# Exploring a minibinder's interface with a SymE family toxin

The starting design is a 64-residue minibinder that rests two helices against a type I toxin-antitoxin system SymE family toxin from Flavobacteriales. Its first helix lies along a target helix, while its second reaches across to a strand near the end of the target sequence shown, which may be just one domain of the protein.

Target sequence: MCNVKLSDRDDETKLLDTRRIKVYKEILVGPNTYPHDYSSKILLMGKWVRNCGFEPDDRLTISVYKGRIVIEKEKPGTIDTKLLAREQKASEKFLKERIKQLVSPDVFKRLSFKNGEITMKK

Starting binder: SEEERAIRESARRVKEFFQEVFRRLGARMVRQLMRVYREIFREMGPMAAAMFEELAREIEREMQ

This is the structural model for those sequences.
Amino acid sequence: MCNVKLSDRDDETKLLDTRRIKVYKEILVGPNTYPHDYSSKILLMGKWVRNCGFEPDDRLTISVYKGRIVIEKEKPGTIDTKLLAREQKASEKFLKERIKQLVSPDVFKRLSFKNGEITMKK
Amino acid sequence: SEEERAIRESARRVKEFFQEVFRRLGARMVRQLMRVYREIFREMGPMAAAMFEELAREIEREMQ
């Protein structure tokens, strides 16, 4: 059996641990769900999470592929998508409230606020 | 006339709104709003459209 270790070249690629876990079923309930709708739940918990460098309150990037999920610490300068979404929602609310005061209701109903853009239907 | 005065007041309020949007959200959002409001003023008639174009030139100068 050939056992080649790469610890001298790159500690970031060194295998630290291997775990076997189960995916759980989480039943979805709400006004916009189909009967018997469900999602998958994966729980990552224990000292081993901290042992590989993840601390409480760390921000994470989760990359999702078919059959693979990669979890990494967020690098400095990475866009915080939750904060960005909150800021965009606040900006949209401000714009809607101010525009509503400036145009007729007939004009206002022709406006669309999507993906940070404003357009008007003819 | 009363119509001209009403349109001028509308343009003034829109200019103040654009200035506030510039301060809060930047030039890119102002330019999106100008495209929308250009059409709104065009629907009000040629006098309103002309007032809007003057307003738009003033705002672009302020944003550089």

All structures and binding changes here are computed, not measured, and reflect how a prediction model builds and rates each variant's interface. Each trial makes one substitution in the parent, the best binder so far.

## 1. What does Ala11→Leu do in the first helix?

The binder's Ala11 has no stable contact with the target. With leucine here, the design scores about level with the parent, which stays. The larger side chain finds no partner either, so its added hydrophobic surface probably goes unused.

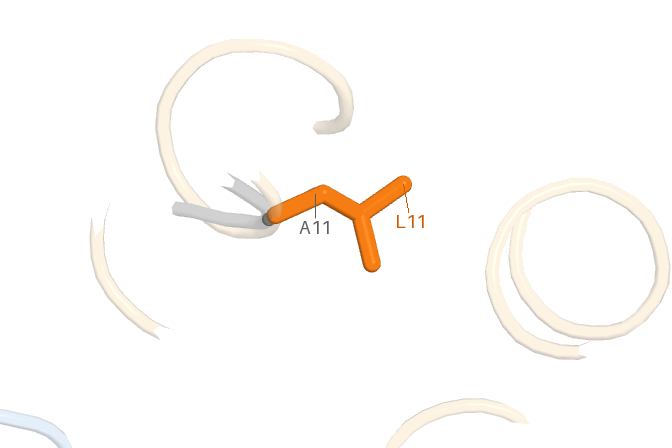
Ala11→Leu, with the old side chain gray and the new one orange; target residues, blue in close-ups, are too distant to appear. These views use one predicted model apiece and draw its polar contacts as dashes; the text counts only contacts that most of the models share.

## 2. How does Val36→Ala affect the second helix?

Val36 sits against Ile118 and Met120 on the target strand. Alanine is predicted to impair binding severely, and the binder can no longer be placed reliably. Removing valine's two methyl groups likely leaves a gap beside these hydrophobic target residues.

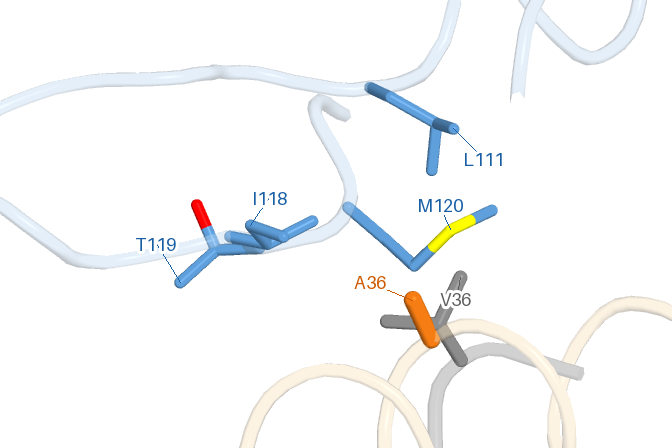
Val36→Ala, with target residues Leu111, Ile118, Thr119 and Met120.

## 3. What comes of Arg28→Lys?

Arg28, in the binder's second helix, makes no consistent target contact. Predicted binding is essentially unchanged, and the parent is kept. Lysine preserves the positive charge and likewise stays clear of the target.

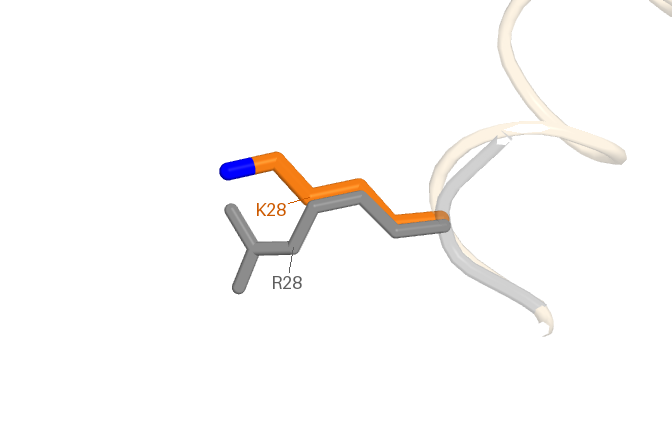
Arg28→Lys, with no target residue near enough to draw.

## 4. Where does Val36→Gly land?

This substitution removes the binder side chain that meets the target's Ile118 and Met120. It scores far below the parent and yields no dependable binding arrangement. Glycine can destabilize a helix, but helix-friendly alanine also fares badly, so lost packing is the likelier shared cause.

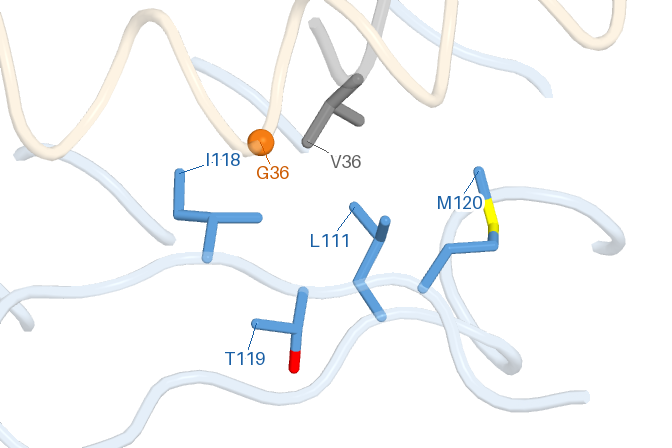
Val36→Gly beside the target's Leu111, Ile118, Thr119 and Met120.

## 5. What happens with Gln32→Asn?

Gln32, in the second helix, touches the target's Glu117 and hydrogen-bonds to the backbone of its Ile118. Asparagine is predicted to improve binding, and this design becomes the parent.

Shorter by one methylene group, Asn32 keeps the hydrogen bond and now packs against Ile118. The binder's Arg35 also gains a salt bridge to Glu117. The shorter amide may let the helix settle more snugly against the strand.

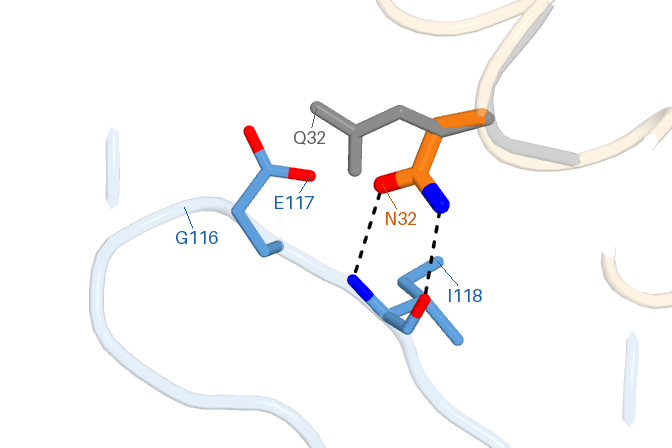
Gln32→Asn, with target residues Gly116, Glu117 and Ile118.

## 6. How does the charge reversal Glu39→Arg fare?

Glu39 leans on the target's Met120 from the second helix. The variant scores about the same as the parent and is not adopted. Arg39 hydrogen-bonds to the target backbone at Met120 and Lys121 and touches Met120 and Lys122, but also approaches the target's positive Arg110. Repulsion may cancel what the new contacts offer.

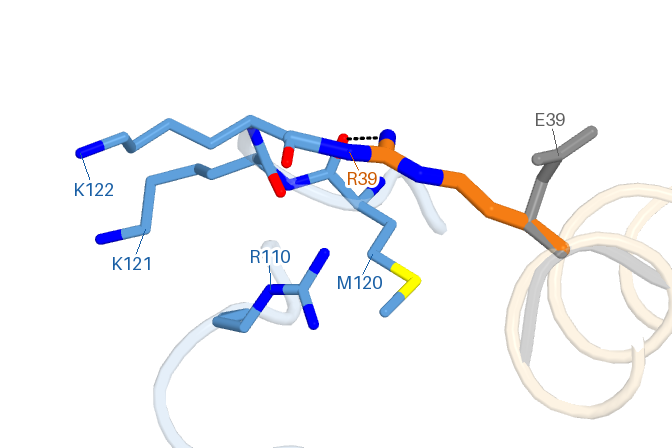
Glu39→Arg among the target's Arg110, Met120, Lys121 and Lys122.

## 7. What follows from Leu33→Ile?

Leu33, also in the second helix, contacts the target's Ile118. Swapping it for its isomer brings a large predicted loss.

Ile33 still meets Ile118, but the binder's Arg35 and Tyr37 lose their respective contacts with the target's Glu117 and Val103. Isoleucine branches closer to the backbone than leucine, which may shift how the whole helix sits.

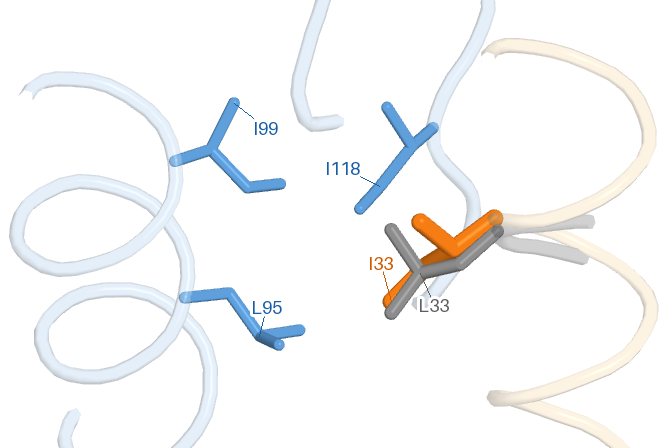
Leu33→Ile, with target residues Leu95, Ile99 and Ile118.

## 8. How does Arg24→Lys compare?

Arg24, in the first helix, lies against the target's Phe94. Lysine leaves predicted binding about where it was, so arginine stays. Lys24 touches the same ring, suggesting that either long side chain can supply this contact.

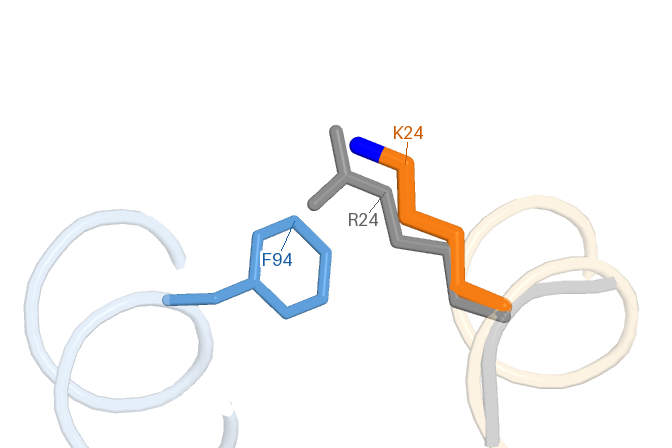
Arg24→Lys next to the target's Phe94.

## 9. What is the effect of Val21→Pro?

Val21, in the first helix, only grazes the target's Phe94 and Leu95. The proline variant scores far below the parent, with no trustworthy placement on the target. Proline lacks the backbone NH needed for helical hydrogen bonding, so it probably distorts the helix that presents the neighboring interface residues.

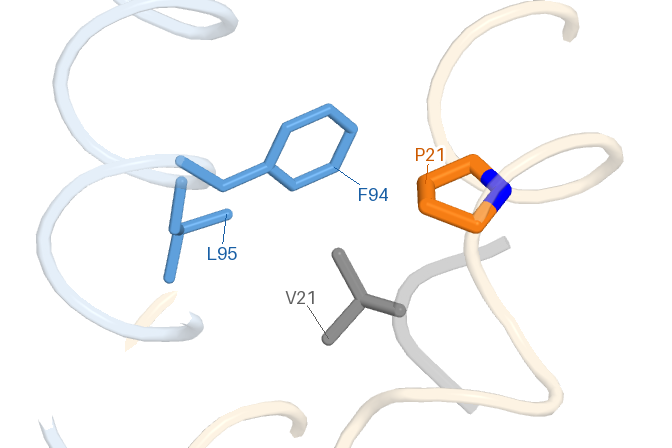
Val21→Pro, with the target's Phe94 and Leu95.

## 10. What does Arg28→Asn bring?

This substitution removes a positive charge from a binder position with no regular target partner. The predicted effect is negligible, and the parent stands. Asn28 makes no stable contact either. The bridge from binder Arg35 to target Glu117 disappears, hinting that it is not the main source of the gain in trial 5.

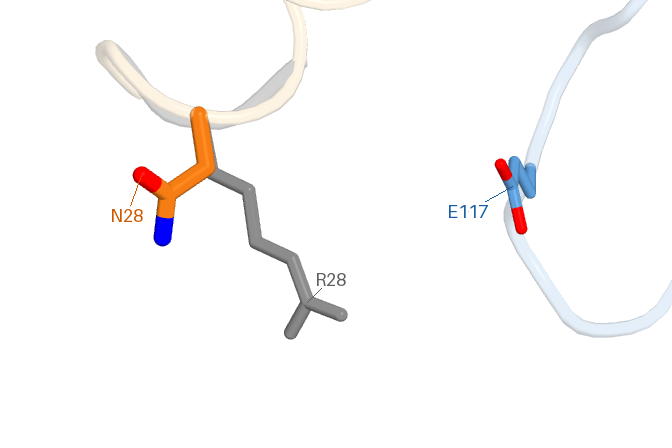
Arg28→Asn, shown with the target's Glu117.

## 11. How does the second helix respond to Arg28→Pro?

Proline now replaces the same unengaged arginine. The design scores on a par with the parent and is not carried forward. Pro28 also lacks a lasting target contact. Its position near the start of the helix, where backbone NH groups need no helical partner, may explain the contrast with trial 9.

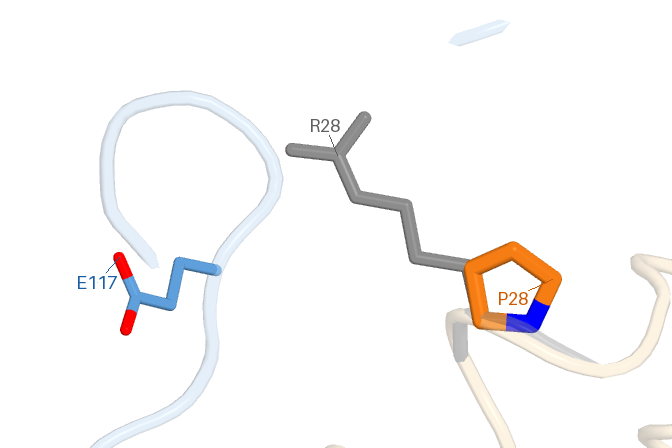
Arg28→Pro, with target residue Glu117.

## 12. What happens with Glu43→Lys?

Glu43, in the second helix, forms a salt bridge with the target's Arg110. Lysine is predicted to impair binding. It puts a positive charge beside Arg110, and the binder's Val36 and Glu39 both lose touch with the target's Met120. Trading attraction for repulsion plausibly loosens this end of the interface.

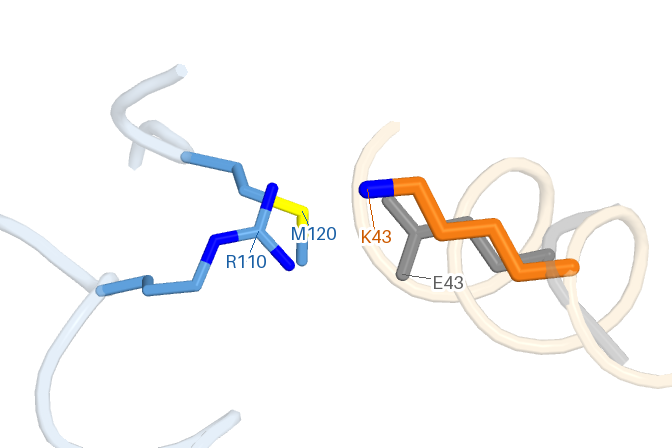
Glu43→Lys, with the target's Arg110 and Met120.

## 13. And what about Glu43→Val?

Here the binder's partner for target Arg110 becomes small and uncharged. This too scores below the parent. Val43 makes no persistent target contact, and binder Val36 again parts from target Met120. Since both replacements lose ground, the missing salt bridge is a simpler explanation than repulsion alone.

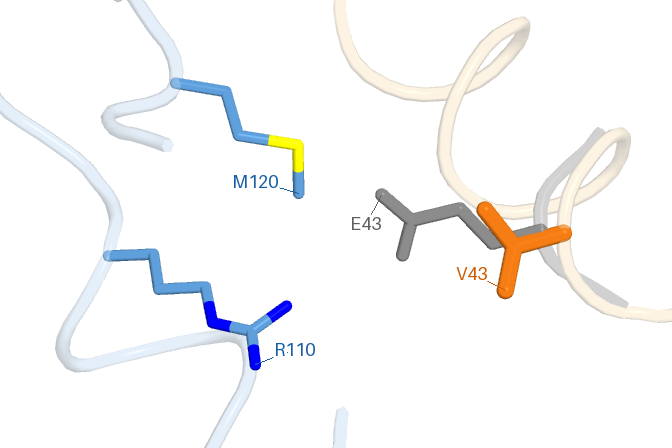
Glu43→Val, with target residues Arg110 and Met120.

## 14. How does Tyr37→Leu fare?

Tyr37 reaches from the second helix to Val103 in a target loop. Leucine brings a predicted loss. It has no steady hold on the target, and the contact between binder Val36 and target Met120 also goes. Although hydrophobic, leucine may lack the reach or flat shape of a ring.

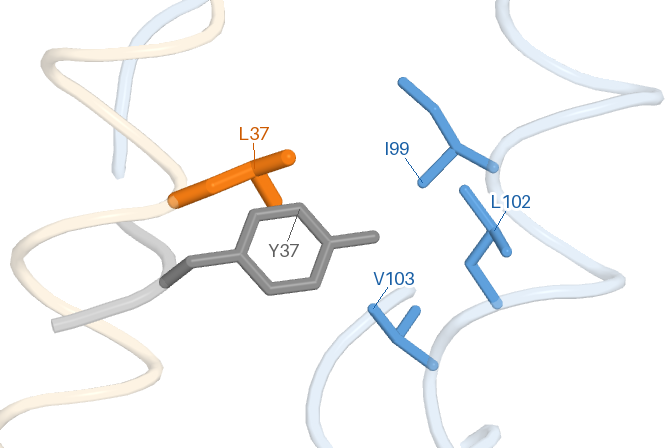
Tyr37→Leu, with the target's Ile99, Leu102 and Val103.

## 15. What comes of Phe17→Arg?

Phe17, in the first helix, nestles among the target's Leu95, Arg98, Ile99 and Leu102. Arginine is predicted to impair binding sharply, and no convincing complex emerges. A flexible, charged side chain probably suits this largely hydrophobic patch poorly, especially with the positive Arg98 nearby.

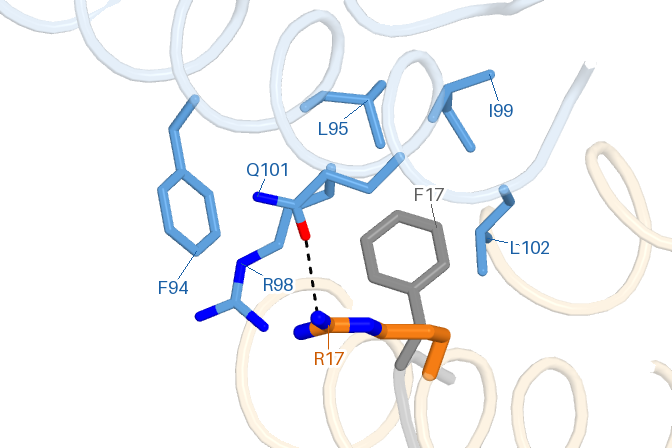
Phe17→Arg, with target residues including Leu95, Arg98, Ile99 and Leu102.

## 16. Where does Val36→Ile land?

This substitution adds one carbon to the binder side chain resting on the target's Ile118 and Met120. It scores roughly even with the parent, so valine remains. Ile36 keeps those contacts and adds the target's Thr119. Taken with trials 2 and 4, this suggests that valine's bulk is both needed and sufficient.

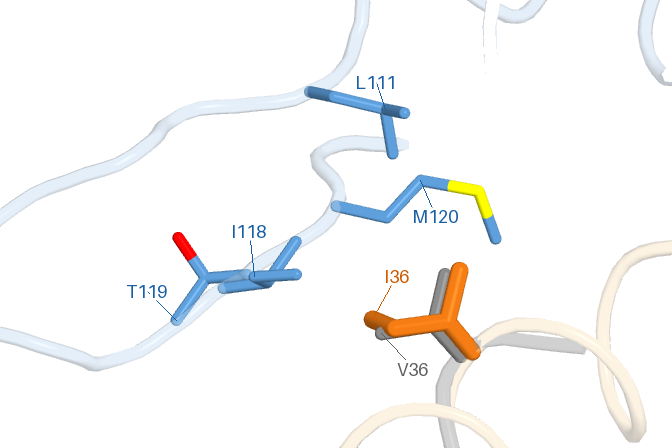
Val36→Ile alongside the target's Leu111, Ile118, Thr119 and Met120.

## 17. What is the effect of Ile40→Glu?

Ile40, in the second helix, presses against the target's Val107 and Met120. Glutamate causes a large predicted loss and leaves the binder's position uncertain. The likely cost is that of stripping water from a charged group to fit it against nonpolar neighbors.

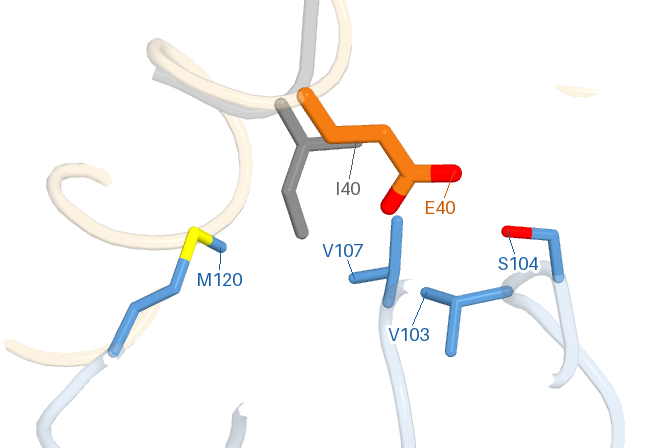
Ile40→Glu, with target residues Val103, Ser104, Val107 and Met120.

## 18. How does Leu25→His compare?

Leu25, in the first helix, contacts the target's Ser91, Phe94 and Leu95. Histidine scores far below the parent. It still touches Ser91 and Phe94, and adds a hydrogen bond to Ser91, but loses Leu95. The polar bond apparently cannot make up for leucine's hydrophobic fit.

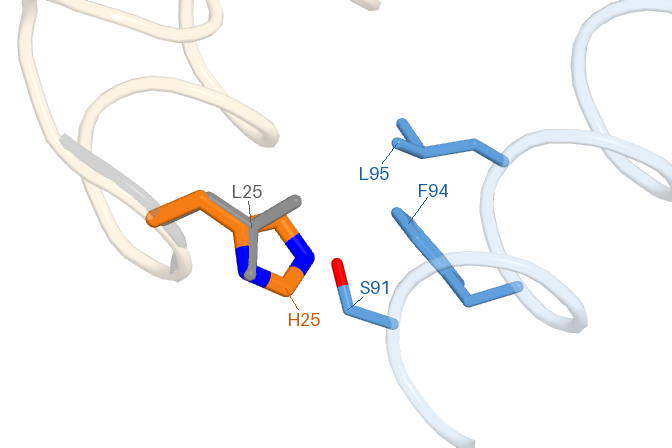
Leu25→His beside the target's Ser91, Phe94 and Leu95.

## 19. What does Tyr37→Phe do?

This substitution removes the hydroxyl from the binder ring that touches the target's Val103. It is predicted to improve binding, and the variant becomes the parent.

Phe37 retains Val103 and also reaches the target's Ile99 and Leu102. With no hydroxyl needing water or a hydrogen-bond partner, the ring may settle deeper into this hydrophobic patch, while keeping the reach that leucine seems to lack.

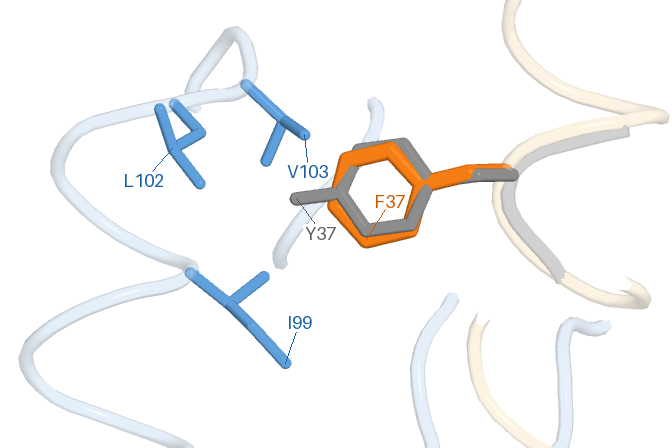
Tyr37→Phe, with target residues Ile99, Leu102 and Val103.

## What this target wants from a binder

The best design overall carries Gln32→Asn and Tyr37→Phe. It scores far above the starting design, and its interface is predicted with confidence.

Final binder: SEEERAIRESARRVKEFFQEVFRRLGARMVRNLMRVFREIFREMGPMAAAMFEELAREIEREMQ

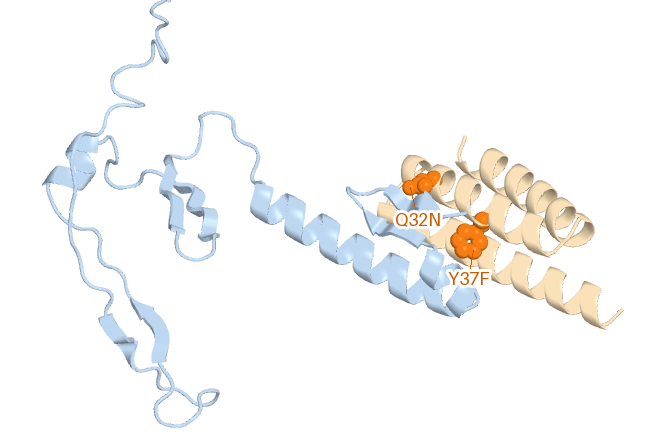
The final complex, with the target pale blue, the binder pale orange and the side chains that differ from the start as orange spheres.

The predictions favor a closely fitted hydrophobic face spanning both binder helices. On the first, Phe17 and Leu25 cover the target helix around Leu95. On the second, Leu33 and Val36 meet the target's Ile118, while Ile40 meets its Val107 and Met120. Shape appears to count as well as hydrophobicity: binder position 33 prefers leucine to isoleucine, position 36 accepts valine or isoleucine, and position 37 does best with phenylalanine among the residues tried.

Around that face, the predictions favor a short amide at binder position 32, bonded to the target strand's backbone, and a negative charge at 43, opposite the target's Arg110. Binder positions 11, 24, 28 and 39 tolerate the substitutions tried without a predicted gain, even where contacts are added.

They disfavor charged or polar replacements at binder positions 17, 25 and 40, a smaller side chain at 36, and loss of the ring at 37 or the acid at 43. Proline is tolerated near the start of the second helix, but the predictions argue against it at position 21, within the first helix's binding stretch.